# Nanobody substitutions against a phage gp6-like head-tail connector protein

The nanobody covers an acidic, largely helical face of the phage gp6-like head-tail connector protein, along with the neighbouring N-terminus. Small hydrophobic patches lie between the charges, and the N-terminus offers exposed backbone for hydrogen bonding. Every structure and outcome here is computed, and none is measured.

Target: MYITLCEAKKHLLIDYSFNQDDEYILALIDVAEDAVAINLNVQLASITVGGELPPAVKAAILLLVGNLYANREPVAYTSVNKVPYTFDYLISLYKNYK

Starting nanobody: QVQLVESGGGLVQPGGSLRLSCAASGFDFRYHSMNWVRQPPGKGLEWVSGIKPISGEKTYADSVEGRFTIIRDNDKKMVYLQMTSLKTEDTAVYYCARYFNMSTREAYGHEGQGTQVTVSS

The predicted pose of the binder on its target:
């Protein structure tokens, strides 16, 4: 897992001290990272620089987390086929540039 | 309640083998990563191996690659660590965890009590 709980909560506009959804957000990060790796056909570890993911990849993961969180989607429905149009755009930029 | 229960540790000689088990309950096991982390004597946590829920991708720390194998059984809600060619530096308490952050090198979520592995001649 490369996205931190702090980064995800900042993206979701959730106060750091509000921890009621922390387990759910962690599950969403985990599934979102795996879904993005599948879509890129890469291991995320192989594309890190200094232990960090490329910004476009982080943005794609965070967009997926945000969409799933806003809709309260069950983790079982978090396939790449249900991701927002902006997600597909970010993935295409990464594939074409890197 | 989320529970992770580690077992299978013990005393083994260098070059030996062990298989660790982690029994999971209280969450939908099919949709979570599982990780093995270890704590050597007097040291912090060290990530050992992970397995992704959807892709099934297995990853290993450089120090254990080629010697350890992570195995997932969704029907039994079990994760295993098959250890071979054990070395004295593998001596640690081994934990299973759902989350480990590679950037911060911290485990998150519920951890079990761990299982001791001692590699000594």
């Amino acid at each position: 897992m490369y996205i931190t709980l702090c980064e995800a909560k900042k993206h979701l506009l959730i106060d750091y001290s509000f921890n009621q959804d922390d387990e759910y957000i962690l599950a969403l990060i985990d599934v979102a990272e795996d879904a993005v790796a599948i879509n890129l056909n890469v291991q995320l570890a192989s594309i890190t620089v200094g232990g960090e993911l490329p910004p476009a990849v982080k943005a794609a993961i965070l967009l997926l987390v945000g969409n799933l969180y806003a809709n309260r989607e069950p983790v079982a429905y978090t396939s790449v086929n249900k991701v927002p149009y902006t997600f597909d755009y970010l993935i295409s930029l990464y594939k074409n540039y890197k | 309640q989320v529970q992770l229960v580690e077992s299978g540790g013990g005393l083994v000689q260098p070059g030996g083998s062990l298989r660790l088990s982690c029994a999971a309950s209280g969450f939908d096991f099919r949709y979570h990563s599982m990780n093995w982390v270890r704590q050597p004597p007097g040291k912090g946590l060290e990530w050992v191996s992970g397995i992704k829920p959807i892709s099934g991708e297995k990853t290993y720390a450089d120090s254990v690659e080629g010697r350890f194998t992570i195995i997932r059984d969704n029907d039994k809600k079990m994760v295993y660590l098959q250890m071979t060619s054990l070395k004295t530096e593998d001596t640690a308490v081994y934990y299973c965890a759902r989350y480990f952050n590679m950037s911060t090198r911290e485990a998150y979520g519920h951890e079990g009590q761990g299982t001791q592995v001692t590699v000594s001649s």

Numbering runs sequentially along each chain, with no antibody scheme. All substitutions are in the binder, and each round is built on and compared with the running best.

## The acidic helix and the N-terminus

Q: Would K52→T/F100→T make a stronger or a weaker candidate for binding?

A: Far weaker, the prediction says. Binder K52 forms a salt bridge with target D30 and rests against D34, while binder F100 pairs its backbone with that of target M1. The variant cannot be placed reliably. Short, neutral threonine cannot keep the salt bridge, a plausible cost, though either substitution may be responsible.

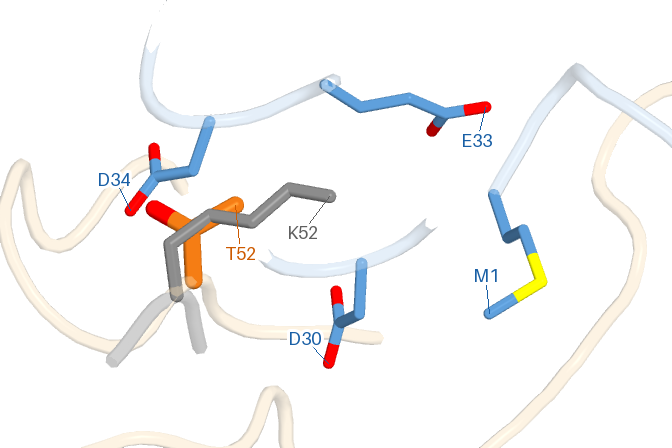
K52→T, with the old side chain gray, the new one orange, and target M1, D30, E33 and D34 blue. These views use one predicted model apiece and draw its polar contacts as dashes; only those that persist from model to model count as bonds in the text.

Q: Which direction does predicted binding move with Y99→K/N101→I?

A: Downward. Binder Y99 lies across target M1, L26, A27 and D30, and binder N101 hydrogen-bonds to the target backbone at M1 and I3. No dependable complex emerges. Lysine would bring charge to a mostly nonpolar patch, and isoleucine has no polar side-chain group, so both may hurt.

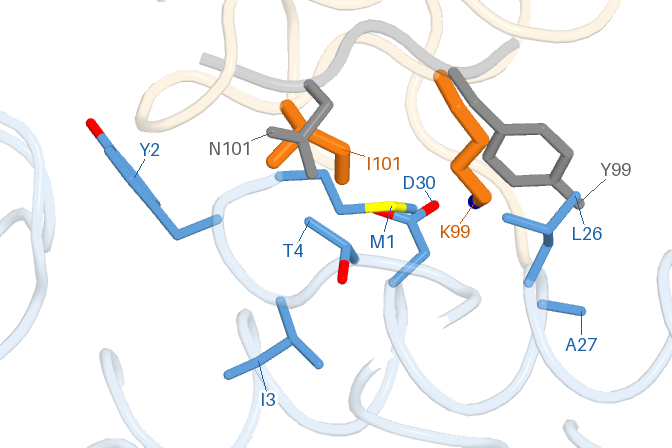
Y99→K/N101→I laid onto the earlier pose, near target M1, I3, L26, A27 and D30.

Q: With S55→D/Y99→S, is the binder expected to become less sticky?

A: Yes, much less. Binder S55 hydrogen-bonds to target D34 through both backbone and side chain, and touches target I38. The new contacts are uncertain, but aspartate probably repels D34, and serine at 99 would cover little of the patch that tyrosine fills.

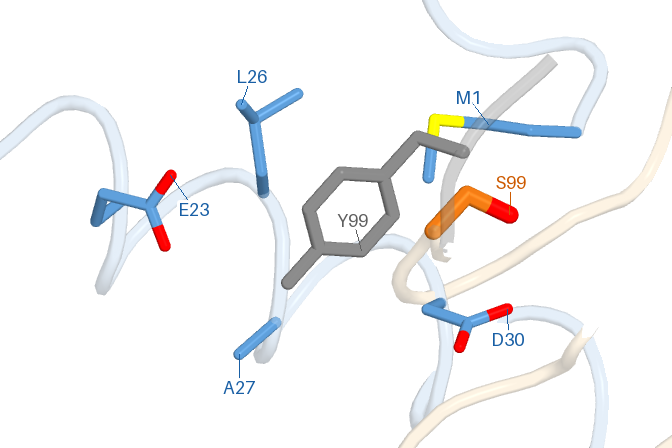
Y99→S laid onto the earlier pose, beside target M1, L26, A27 and D30.

Q: Is S103→F a stronger or a weaker candidate?

A: Weaker, as modelled. Binder S103 hydrogen-bonds to the backbone of target G51, in a loop near the N-terminus. The variant finds no clear position, perhaps because phenylalanine removes that bond and sets a nonpolar ring in polar surroundings.

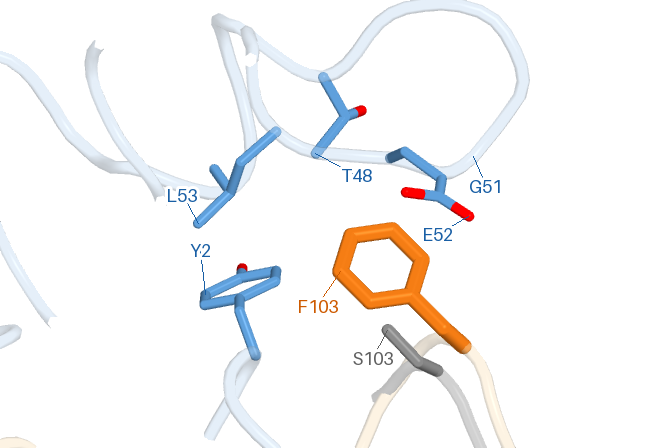
S103→F beside target Y2, G51 and E52.

Q: Where does predicted binding go with K52→H/Y108→L?

A: Sharply downward. Binder K52 pairs with target D30 and binder Y108 leans on target L26, but their replacements cannot be located with confidence. Histidine is shorter than lysine and mostly uncharged, so it likely forfeits the salt bridge. Leucine's share is unknown.

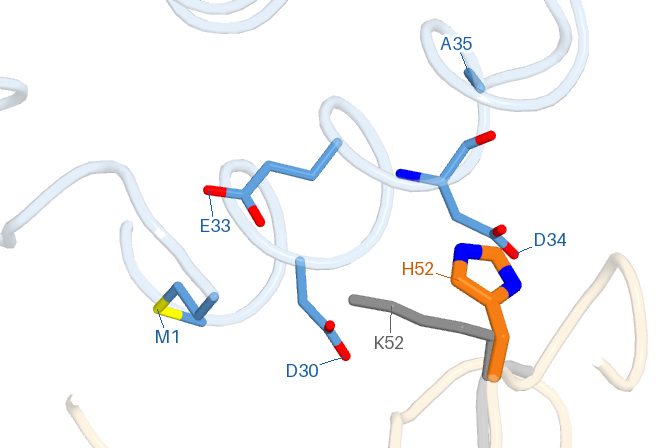
K52→H laid onto the earlier pose, facing target D30, E33 and D34.

Q: Does Y108→F make the binder less sticky?

A: No, it is predicted to be about equally sticky. Both rings sit against target L26, which suggests that the hydroxyl adds little. The starting design remains the running best.

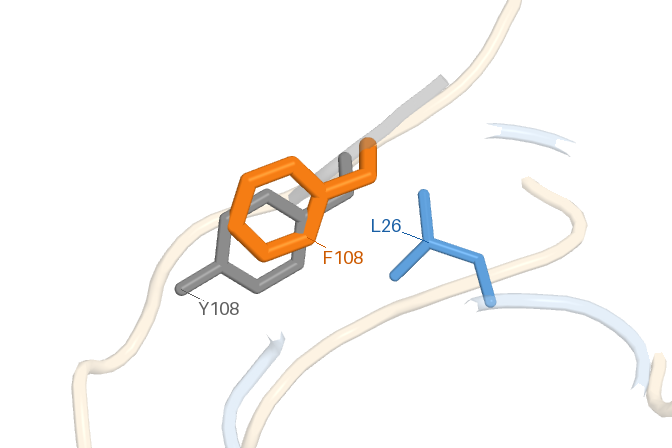
Y108→F next to target L26.

## The polar rim and the charged pairs

Q: Would S103→R give a stronger or a weaker candidate?

A: Stronger, by prediction, and it becomes the running best. Serine's bond to target G51 gives way to a hydrogen bond with the backbone of Y2, packing against Y2 and E52, and salt bridges with E7 and E52. Arginine's reach and positive charge seem to suit this acidic rim enough to outweigh the like charge of nearby target K58.

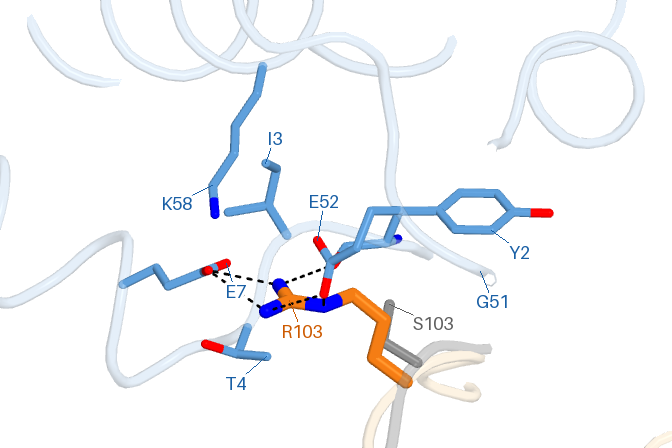
S103→R among target Y2, E7, G51, E52 and K58.

Q: Which way does computed binding move with S55→T/M102→Y?

A: Downward. Binder T55 keeps serine's hydrogen bonds to target D34 and its contact with I38, and also packs against D34. Binder Y102 keeps the backbone pairing with target M1 and the contact with Y2, adding packing on M1. Elsewhere, binder N101 and T104 reach target T4, while binder Y31 leaves target A76. These contacts do not explain the decline.

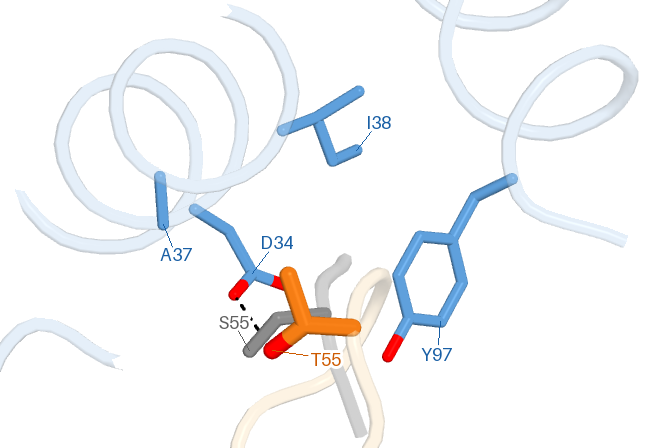
S55→T near target D34 and I38, with the old binder laid onto the new pose.

Q: With Y99→K/R103→H, does the binder become less sticky?

A: Yes, far less in the prediction. The substitutions remove the ring over target L26 and A27 and the arginine that bridges target E7 and E52, and no trustworthy arrangement results. Histidine probably cannot sustain those bridges, and lysine again looks ill-suited to the nonpolar patch.

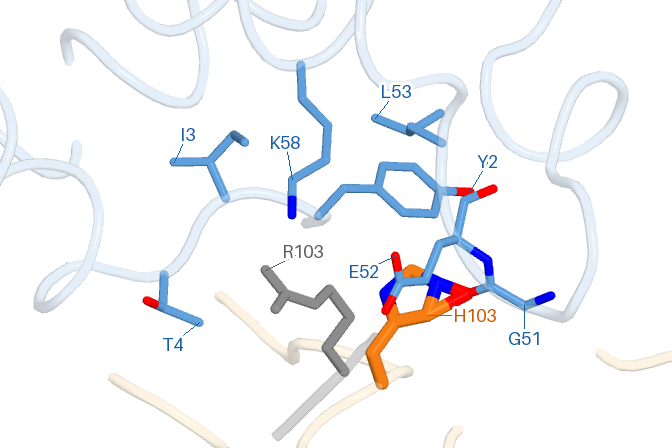
R103→H beside target Y2, E52 and K58.

Q: Is K52→R/N101→S a stronger or a weaker candidate?

A: Stronger, as computed, and both substitutions carry forward. In the running best, binder K52 only rests against target D34, whereas R52 keeps that contact and forms salt bridges with target D30 and E33. Binder S101 gives up asparagine's bond to the target I3 backbone and merely grazes M1 and T4. Binder R103 also gains contact with target T4, and binder E57 loses a hydrogen bond to target Q43. Arginine's broad charged tip is a plausible source of the gain, but neither substitution is tested alone.

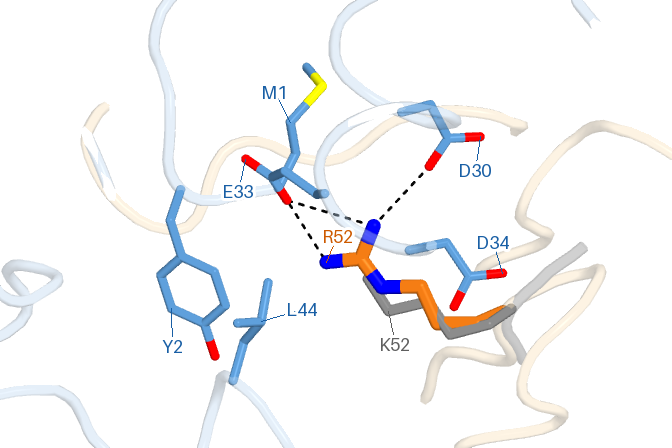
K52→R facing target D30, E33 and D34.

Q: In which direction does R98→S take predicted binding?

A: Steeply downward. Binder R98 forms a salt bridge with target E23, and with serine there the nanobody has no convincing placement. This lone substitution shows that the arginine matters, most likely through that charge pair.

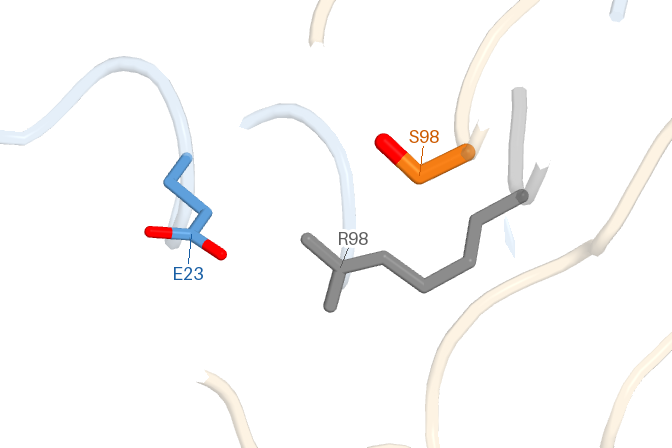
R98→S opposite target E23.

## The hydrophobic patches and their borders

Q: Does I54→F/Y99→F leave the binder less sticky?

A: No, it is predicted to be stickier, and it becomes the running best. Binder F54 keeps its backbone bond to target D34 and trades isoleucine's contact with I38 for V31, D34 and Y77. Binder F99 stays on target L26 and A27, leaving D30 and picking up M1. Binder M102 and Y108 also settle against M1, and binder Y31 against target V75. Broader hydrophobic packing may explain the gain, which belongs to the pair.

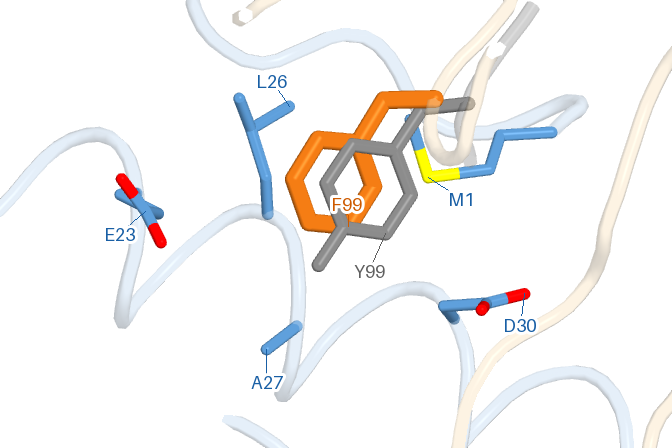
Y99→F beside target M1, L26, A27 and D30.

Q: Would S55→I/Y108→I be a stronger or a weaker candidate?

A: Much weaker, as modelled. Binder I55 still touches target I38 but loses serine's hydrogen bonds to D34. Binder Y108 spans target M1, L5 and L26, whereas I108 reaches only L26. A new bond from binder R52 to the target D30 backbone apparently cannot offset these losses.

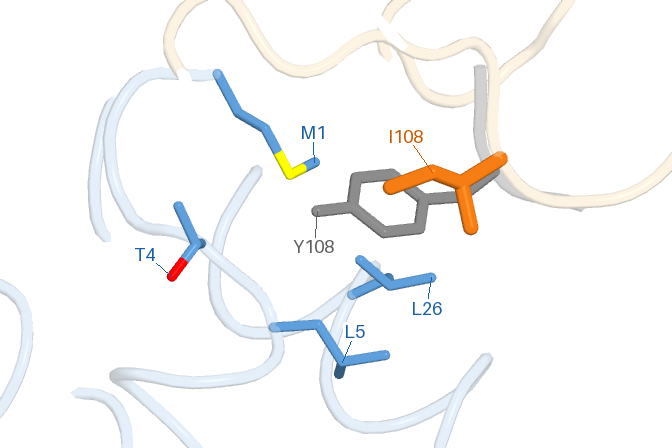
Y108→I near target M1, L5 and L26.

Q: Which way does predicted binding shift with R52→D/F99→Y?

A: Far downward. Binder R52 bridges target D30 and E33, and binder F99 covers target M1, L26 and A27; the variant's contacts are unresolved. Earlier designs accommodate tyrosine at 99, so suspicion falls mainly on aspartate, which would face a cluster of like charges.

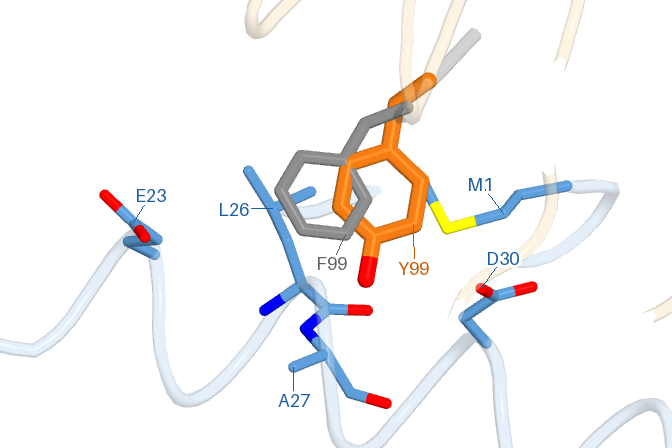
F99→Y laid onto the earlier pose, near target M1, L26, A27 and D30.

Q: With S55→G/F100→R, is the binder expected to lose stickiness?

A: Yes, a great deal. Binder S55 bonds to target D34 and binder F100 to the target M1 backbone, but the variant cannot be positioned reliably. Glycine removes the hydroxyl and may loosen its loop, while arginine might disturb the loop that pairs with M1.

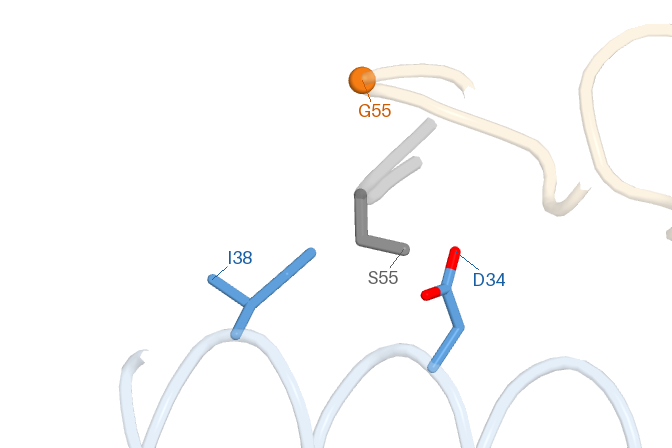
S55→G laid onto the earlier pose, beside target D34 and I38.

Q: Is S55→L alone a stronger or a weaker candidate?

A: Weaker, the prediction suggests. Leucine keeps the contact with target I38 but loses serine's bonds to D34. Neighbouring binder F54 loses its own bond to D34 and its contact with target V31, and binder Y31 leaves target V75, although binder E57 regains its bond to target Q43. The bulkier side chain appears to unsettle the loop around D34.

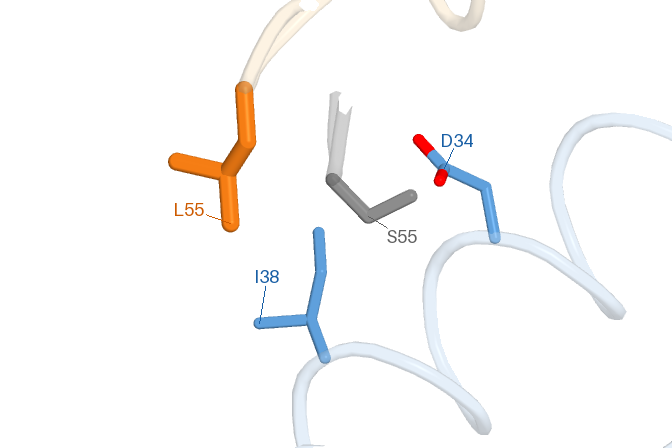
S55→L beside target D34 and I38.

Q: Where does computed binding move with F100→Y/S101→T?

A: It stays about flat, and the running best is unchanged. Binder Y100 preserves the backbone pairing with target M1. Binder T101 packs against target T4, which serine only brushes, and binder T104 joins it. Meanwhile, binder M102 stops packing on target M1, and binder R103 loses its hold on target Y2. The gains and losses may simply cancel.

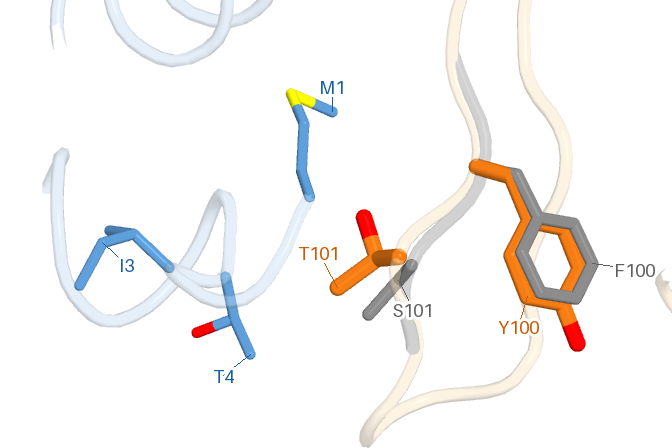
F100→Y/S101→T near target M1, I3 and T4.

## The whole interface

The best design overall carries K52→R/I54→F/Y99→F/N101→S/S103→R. It is predicted to bind far better than the start, with a confidently modelled interface.

Final nanobody: QVQLVESGGGLVQPGGSLRLSCAASGFDFRYHSMNWVRQPPGKGLEWVSGIRPFSGEKTYADSVEGRFTIIRDNDKKMVYLQMTSLKTEDTAVYYCARFFSMRTREAYGHEGQGTQVTVSS

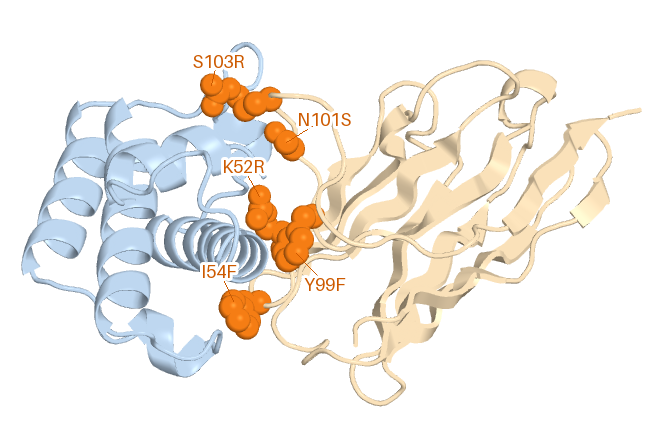
The final complex, with the target pale blue, the binder pale orange, and side chains that differ from the start as orange spheres.

The predictions favor long, positive side chains opposite the target's acids: binder R52 at target D30 and E33, binder R98 at target E23, and binder R103 at target E7 and E52. Single substitutions support the last two, while the evidence for R52 comes from pairs.

They also favor aromatic rings on the nonpolar patches, with binder F54 against target V31 and Y77, and binder F99 over target M1, L26 and A27. Binder position 108 covers target L26, and tyrosine and phenylalanine serve about equally where compared.

Hydrogen bonds complete the interface. Serine fares best at binder position 55, where it holds target D34, and binder S33 bonds to target D30. The backbones of binder F100 and M102 pair with target M1, and tyrosine seems tolerated at 100.

The predictions argue against losing R98, placing phenylalanine at 103 or placing leucine at 55. Less directly, they disfavor a neutral or acidic residue at 52, other replacements of S55, and removing the ring at 99, 100 or 108.